Target, the type I-E CRISPR-associated protein Cse2/CasB from Stomatobaculum longum: MEERKKIAKLRSFVHEKLYALQHQTDDAKVKAELAKLRRGIGKRPGEVPELWGYILDGFPVELYGWGNGPSEAEWAIYTTMTLFSLHQQGRDIREEFMFRDTDYKQKQYYGIGSAVGRLVLLNPENIDAIRHRFYVAATAIDMKELSWHLRGIIQQLRRESIPLDYASLVDDLYCYQYPDKIPDIRLSWGQDFYRIIESKDDKRGGKQ

Starting design, a 75-residue minibinder: SEEEKEEELLDLLQEAKDMAEFFQSLKDNGNLRKDVAEFMILHAEENMQWLRENGFGEYAGLFQKVKEEIEKAMQ

Computed backbone of the complex, before any changes:
């Protein structure tokens, strides 16, 4: 019960922050803010004061860490926001928004497994290498290793203009910090991946 | 554009530092696995190639150094 509330708040926070960037009319400001976020990749939440606005501004205080480091929620938001900035680099945020919500009614899936599946569809000769990299990411031993693998995967998604559901990602990253939830995340990522590569219907996933 | 290339250069300079720190963390924790090391090496090679192709070859040595440290650890 409380866990569902935390996840809903994390998803809402991601929506609010990313759409605020997309709707900002000052393009130079957007580029500057994305550049700041990219320089934060791999750092500890809170370590870089210039980024407090993407972790703490409007972030529910009940989700804060308690004196022994950032909370799981703070790690999830920080990692999500910094990885988004990498994904969006060099692309117009209004014409090529790299965040896209999954639409279950229309069967439009944009979670990380689905995005990697699209990478395979665009590069079918590389399926073994792409799948193995994704397998290694899905078996990461902690958030630090997972974040590193996602950095590399997201650079590949950027090069192919494949969007990603960052609301689903923050959910996955939050849950990945709880060992008893990891098997369900792995299953979900695998299901999404194979759903895409078996589907043949999902050629439109790179557009926005 | 040249401005986008310069932004990418700055990102790659930071990434080389991050890669070295991540590698050291894996070693310190006993978590350096063969497949992780291999993907880190490939990632470094991709970045060196980009730097050379875009007129920034003088910076490729940062990734070469980290790659060589990873290779030595894997024997």
């Amino acid at each position: 019960m409380e866990e569902r509330k935390k996840i809903a708040k994390l998803r809402s926070f991601v929506h609010e922050k990313l759409y605020a960037l997309q709707h900002q009319t000052d393009d130079a400001k957007v580029k500057a803010e994305l550049a700041k976020l990219r320089r934060g990749i791999g750092k500890r939440p809170g370590e870089v004061p210039e980024l407090w606005g993407y972790i703490l501004d409007g972030f529910p205080v009940e989700l804060y860490g308690w004196g022994n480091g950032p909370s799981e929620a703070e790690w999830a938001i920080y990692t999500t926001m910094t990885l988004f900035s990498l994904h969006q680099q060099g692309r117009d945020i209004r014409e090529e928004f790299m965040f896209r919500d999954t639409d279950y009614k229309q069967k439009q899936y944009y979670g990380i497994g689905s995005a990697v599946g699209r990478l395979v569809l665009l590069n079918p000769e590389n399926i073994d290498a792409i799948r193995h990299r994704f397998y290694v990411a899905a078996t990461a031993i902690d958030m630090k290793e997972l974040s590193w693998h996602l950095r590399g995967i997201i650079q590949q998604l950027r090069r192919e203009s494949i969007p990603l559901d960052y609301a689903s990602l923050v959910d996955d990253l939050y849950c990945y910090q709880y060992p008893d939830k990891i098997p369900d995340i792995r299953l979900s990522w695998g299901q999404d991946f194979y759903r895409i590569i078996e589907s043949k219907d999902d050629k439109r996933g790179g557009k926005q | 554009s040249e401005e986008e290339k310069e932004e990418e250069l700055l990102d790659l300079l930071q990434e080389a530092k991050d890669m070295a720190e991540f590698f050291q963390s894996l070693k310190d924790n006993g978590n350096l696995r063969k497949d992780v090391a291999e993907f880190m090496i490939l990632h470094a090679e991709e970045n060196m190639q980009w730097l050379r192709e875009n007129g920034f070859g003088e910076y490729a040595g940062l990734f070469q150094k980290v790659k060589e440290e990873i290779e030595k650890a894997m024997q």

The site is a largely helical surface rich in arginine, with the target's W148 near its middle. The binder covers it with two helices and the loop between them. Helix 1 presents acidic side chains to the target's R38, R39, R151 and R158 and rests against W148. The loop reaches I141 and E145, and helix 2 lies along R133, V136 and H149.

All structures and effects described here come from computational prediction, and none has been confirmed by experiment. Each step mutates the incumbent, the best design so far, and is judged against it.

## Step 1: R33->G

R33, in the binder's loop, forms a salt bridge with the target's E145. Replacing it with glycine makes predicted binding much weaker, and the starting design remains the incumbent. G33 holds no lasting contact with the target. The mutation removes a charge pair and probably loosens the loop too, and this step alone cannot separate the two effects.

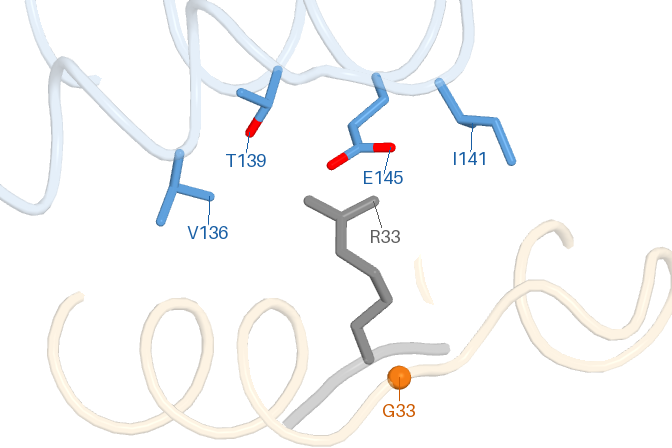
R33->G near the target's V136, T139, I141 and E145, with the old side chain in gray, the new one in orange and target residues in blue. Each close-up shows one of several predicted models, with close polar atoms joined by dashes; only those that persist from model to model count as bonds in the text.

## Step 2: Q14->F

The binder's Q14, on helix 1, only grazes the target's R39 and K43. With phenylalanine there, computed binding is essentially unchanged, so the glutamine stays. The ring lies against R39, but this contact at the rim of the site apparently adds little.

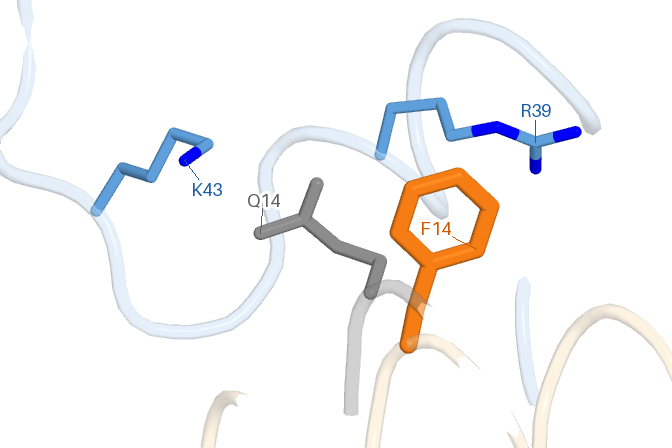
Q14->F beside the target's R39 and K43.

## Step 3: R33->P

Proline now replaces the loop arginine that pairs with the target's E145. The mutation is computed to be highly unfavorable and is discarded. The prediction yields no reliable placement, so new contacts cannot be described. Proline restricts the backbone where glycine frees it, which suggests that the cost lies in what they share, the loss of the arginine.

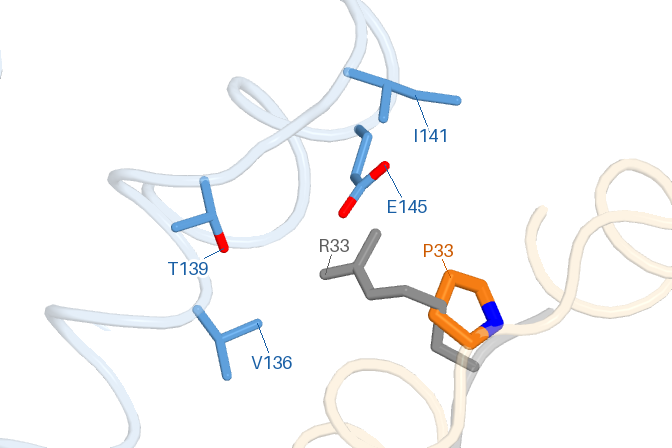
R33->P with the target's V136, T139, I141 and E145.

## Step 4: R33->N

Asparagine puts a short, neutral, polar side chain in place of the same partner of E145. Computed binding goes down sharply, and R33 is retained. N33 finds no stable partner, although the binder's H43 picks up a contact with the target's G152. Polarity alone seems insufficient here, and the likely requirement is a positive charge with enough reach to meet E145.

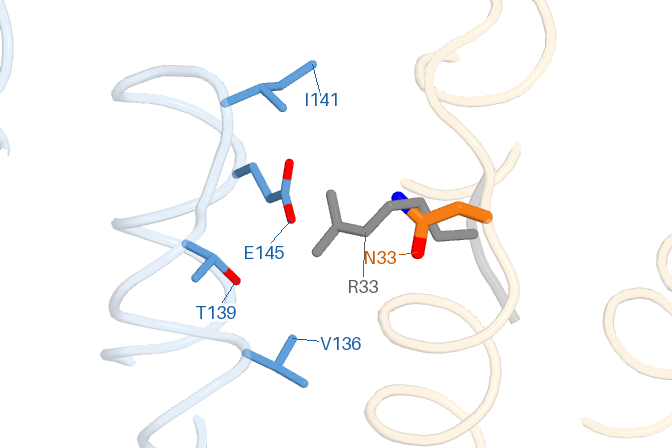
R33->N and the target's V136, T139, I141 and E145.

## Step 5: E15->R

On helix 1, the binder's E15 rests against the target's R151 and hydrogen-bonds to Q155. Reversing its charge is predicted to diminish binding greatly, so the incumbent stands. R15 hydrogen-bonds to the backbone of W148 and lies against W148 and R151, but this brings two positive charges close together. The binder's F22 also loses K144, and its H43 loses a hydrogen bond to Q155. Repulsion probably compounds the loss of the glutamate's own interactions.

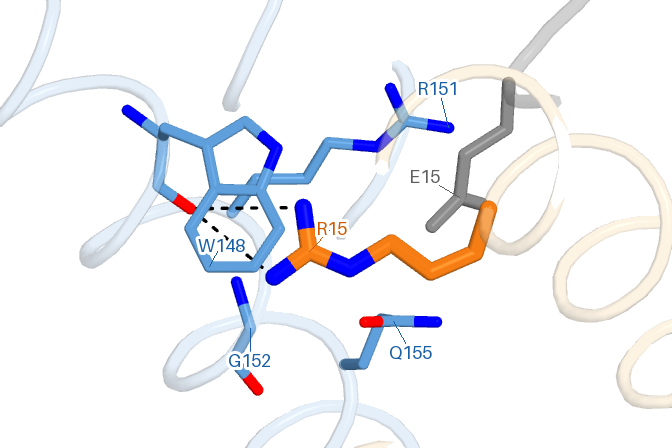
E15->R among the target's W148, R151, G152 and Q155.

## Step 6: E15->A

Alanine trims away the glutamate that meets the target's R151 and Q155. Predicted binding is far weaker, and the mutation is dropped. A15 hardly reaches R151. The binder's M40 gains a contact with W148, while its E7 loses a salt bridge to R38 and its F22 leaves K144. Since alanine brings no repulsion, the glutamate itself appears to make an important contribution.

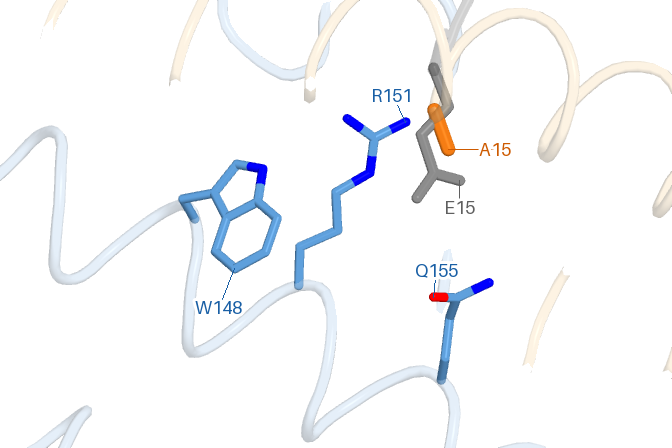
E15->A facing the target's W148, R151 and Q155.

## Step 7: M19->L

The binder's M19, on helix 1, lies against the target's W148. Leucine, similar in size but branched, is computed to be unfavorable, and methionine is kept. L19 still touches W148, but the hydrogen bond from the binder's H43 to Q155 disappears. A flexible, unbranched chain may follow the tryptophan's surface more closely.

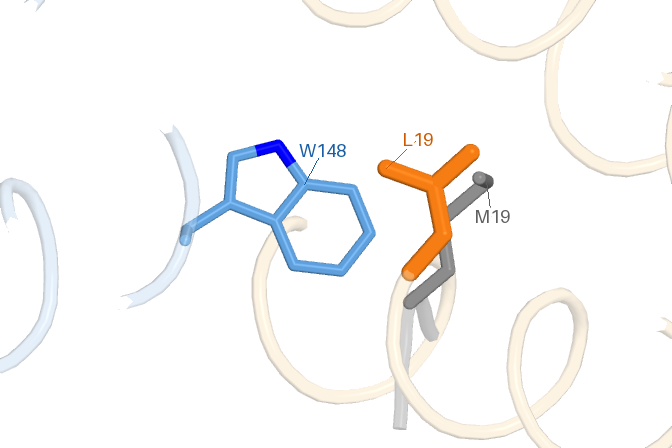
M19->L next to the target's W148.

## Step 8: M19->V

Valine offers a shorter hydrophobic group in place of the methionine on W148. Computed binding goes down, leaving the incumbent in place. As with leucine, contact with the target's tryptophan survives and the binder's H43 loses its bond to Q155. The position seems to depend on shape as well as hydrophobicity.

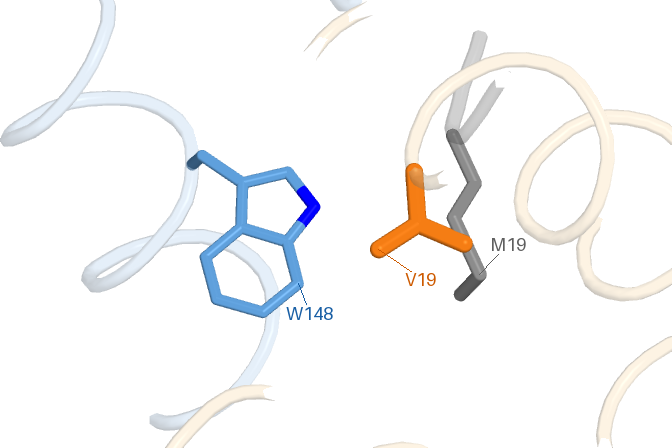
V19 replacing M19 beside the target's W148.

## Step 9: E4->D

Near the start of helix 1, the binder's E4 brushes Q89 and G90 in a target loop. Shortening it to aspartate is predicted to boost binding, and this design becomes the incumbent. D4 makes a hydrogen bond with Q89 that involves backbone atoms, and it settles against G90. The charge is the same, so the gain probably comes from a closer fit between the helix end and the loop.

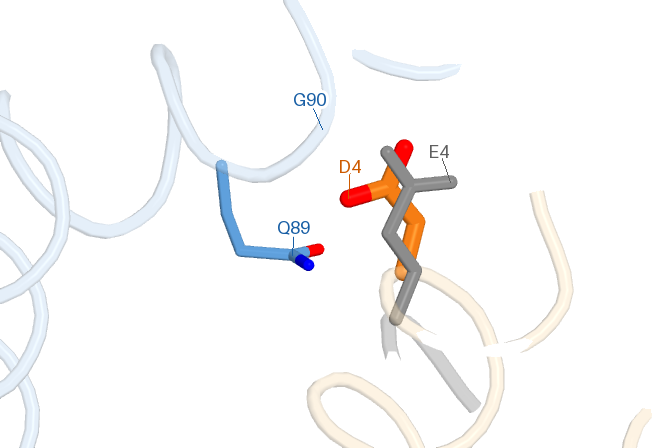
E4->D at the target's Q89 and G90.

## Step 10: H43->T

The binder's H43, on helix 2, touches the target's W148 and hydrogen-bonds to Q155. Threonine leaves predicted binding about level and is not adopted. T43 hydrogen-bonds to R133 instead, perhaps an even trade. This cautions against blaming the results at position 19 solely on the lost bond between H43 and Q155.

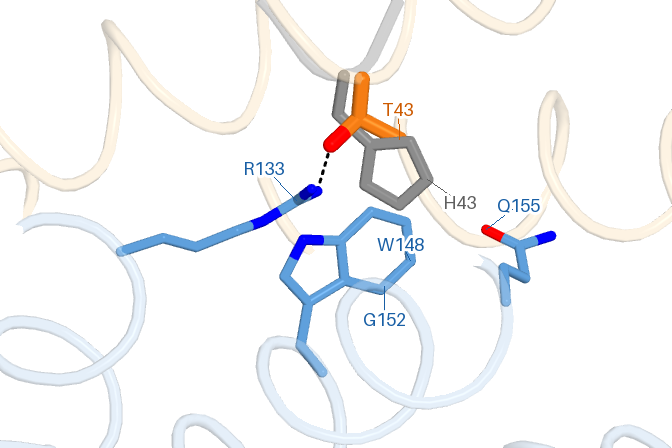
H43->T with the target's R133, W148, G152 and Q155.

## Step 11: M19->F

An aromatic ring takes the place of the methionine that rests on the target's W148. Predicted binding is weaker, so M19 remains. F19 makes only glancing contact with the tryptophan. Contacts gained elsewhere, from the binder's D11 to R38, E46 to Q156 and W50 to R159, do not compensate. A rigid ring, like the branched chains, seems to fit this space less well than methionine.

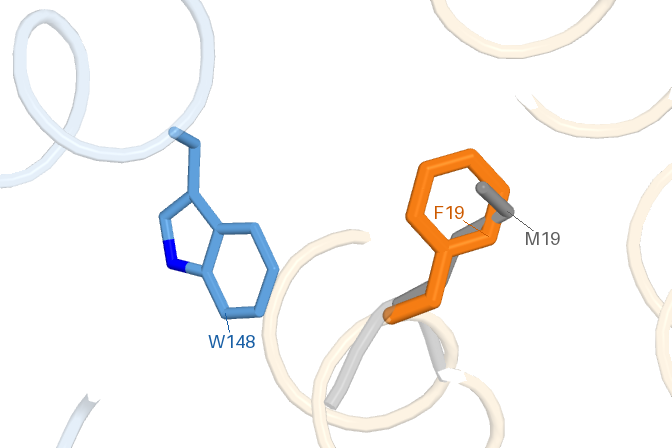
M19->F alongside the target's W148.

## Step 12: D18->W

D18, on the binder's helix 1, forms a salt bridge with the target's R151. Tryptophan in its place is computed to be strongly unfavorable and is rejected. W18 spreads over I41, G42, S147, W148 and R151, while the binder's M40 gains contact with W148 and its H43 bonds to R151. However, the salt bridge is gone, the binder's E15 loses its bond to Q155, and D4 loses Q89 and G90. The bulky ring may shift helix 1, trading well-placed polar interactions for less useful packing.

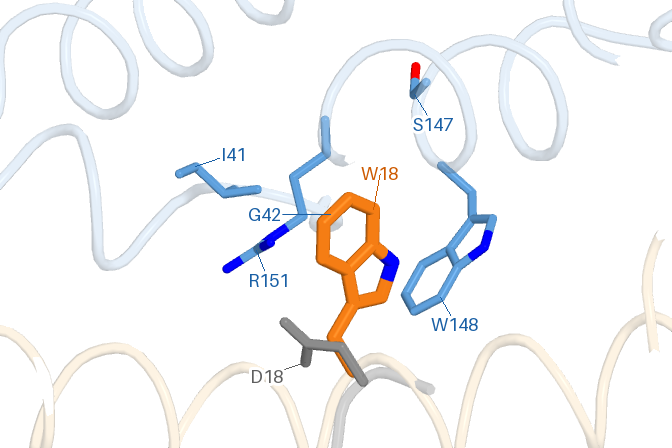
D18->W among the target's I41, G42, S147, W148 and R151.

## Step 13: D11->F

In the incumbent, D11 on helix 1 pairs with the target's R38. With phenylalanine there, computed binding goes up, and the new incumbent carries E4->D/D11->F. F11 nestles against the target's I41 and L86, and the binder's H43 gains contact with R151. Covering these hydrophobic side chains is probably worth more than the salt bridge, especially as the binder's E7 is also available to pair with R38.

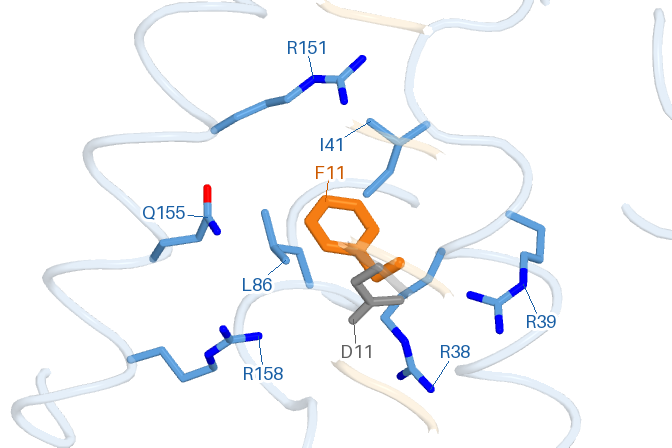
D11->F with the target's R38, R39, I41, L86, R151, Q155 and R158.

## Step 14: E8->A

The binder's E8, on helix 1, makes a salt bridge with the target's R158. Alanine is predicted to diminish binding and is not carried forward. A8 scarcely touches Q89, and its neighbors rearrange. The binder's D4 leaves Q89 and G90 to pair with K31, its E7 gains contacts with A35 and Q89, and its Q14 loses a hydrogen bond to the backbone of R38. A side chain long enough to reach R158 may help seat this end of the helix.

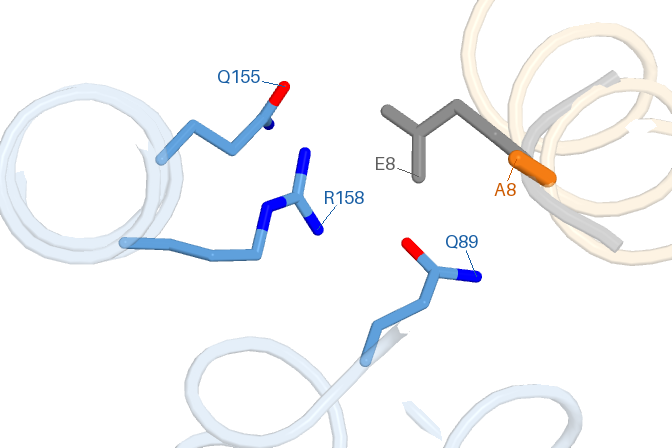
E8->A near the target's Q89, Q155 and R158.

## Step 15: F39->Q

On helix 2, the binder's F39 lies against the target's H132, R133 and V136. Glutamine makes predicted binding stronger, and the incumbent becomes E4->D/D11->F/F39->Q. Q39 gives up H132 but stays in contact with R133 and V136, and it adds a hydrogen bond to R133. This partly polar surface seems better served by a side chain that can both pack and hydrogen-bond.

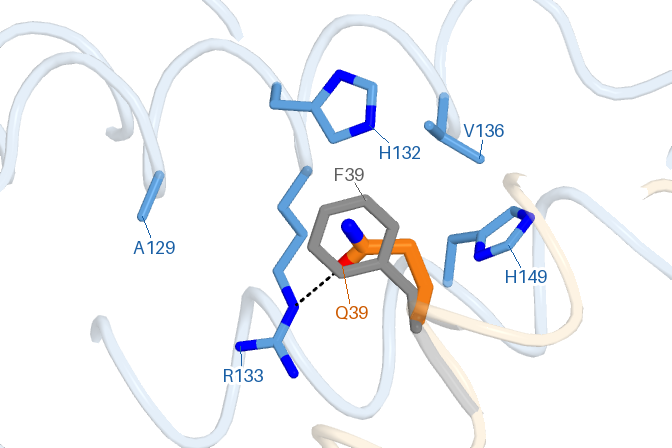
F39->Q with the target's A129, H132, R133, V136 and H149.

## Step 16: D35->E

The binder's D35, early in helix 2, touches the target's V136. Lengthening it to glutamate has no appreciable effect on computed binding, so aspartate stays. E35 makes the same contact, and the extra methylene apparently reaches nothing useful.

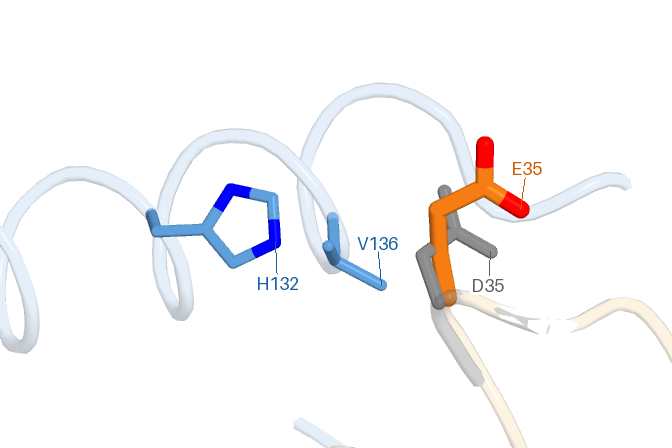
D35->E beside the target's H132 and V136.

## Step 17: E15->W

In the current incumbent, E15 forms a salt bridge with the target's R151 as well as its hydrogen bond to Q155. Tryptophan is computed to be unfavorable, and the glutamate is retained. W15 lies across W148, R151 and Q155. The binder's H43 moves from R151 and Q155 to R133 and G152, its N47 bonds to Q155, and its S25 loses a bond to K144. Packing may recover part of the loss, but like arginine and alanine, tryptophan cannot supply the carboxylate this spot seems to prefer.

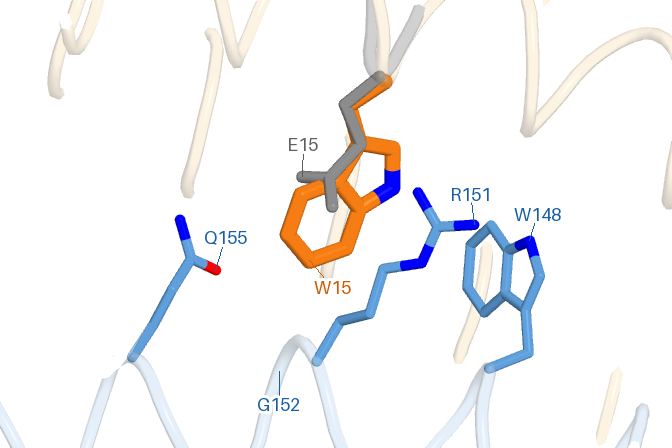
E15->W against the target's W148, R151, G152 and Q155.

## Step 18: E8->W

Tryptophan replaces the glutamate that pairs with the target's R158. Predicted binding holds roughly steady, and the incumbent is unchanged. W8 contacts L86, Q89, Q155 and R158, and the binder's E15 gains packing against R151. Taken with the alanine result, this suggests that broad contact can stand in for the salt bridge, whereas a small side chain provides neither.

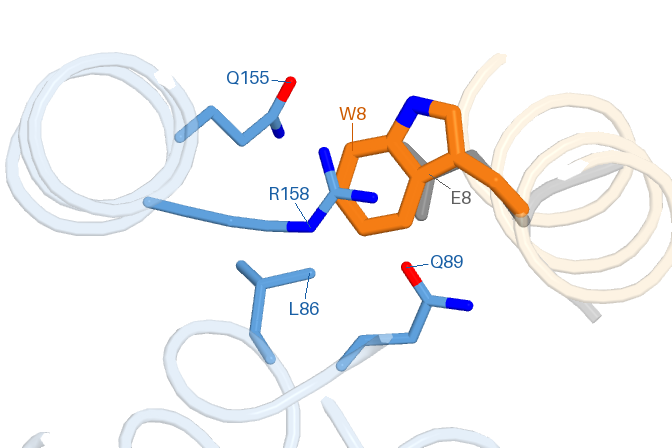
E8->W among the target's L86, Q89, Q155 and R158.

## The resulting design

The best design overall carries E4->D/D11->F/F39->Q. Its predicted binding is much stronger than that of the starting design, and its interface is modelled with confidence.

Final sequence: SEEDKEEELLFLLQEAKDMAEFFQSLKDNGNLRKDVAEQMILHAEENMQWLRENGFGEYAGLFQKVKEEIEKAMQ

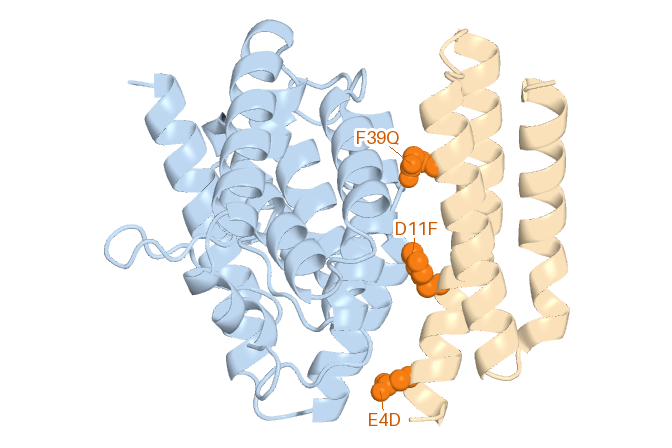
The whole final complex, with the target in pale blue, the binder in pale orange and the side chains that differ from the start as orange spheres.

## What the target wants

The predictions favor a binder anchored by specific charge pairs: acidic residues at binder positions 15 and 18 facing the target's R151, and arginine at 33 reaching E145. At the target's W148, they prefer flexible methionine at binder position 19. The binder's F22 also lies on this tryptophan, though it was never varied.

Around these anchors, the predictions favor a short acid at binder position 4 against the target's Q89 and G90, phenylalanine at 11 on I41 and L86, and glutamine at 39 bonding to R133. Position 8 appears to need a side chain that reaches R158, whether by charge pairing or by packing. Positions 14, 35 and 43 each tolerate the one alternative tried.

The changes to avoid, by these predictions, are removing the arginine at 33, giving up either acid beside the target's R151, placing branched or aromatic residues at 19, and trimming position 8 to alanine. Extra contact is no guarantee of stronger predicted binding. An aromatic ring is favored where it covers the target's hydrophobic I41 and L86, and disfavored where it displaces a charged partner of R151.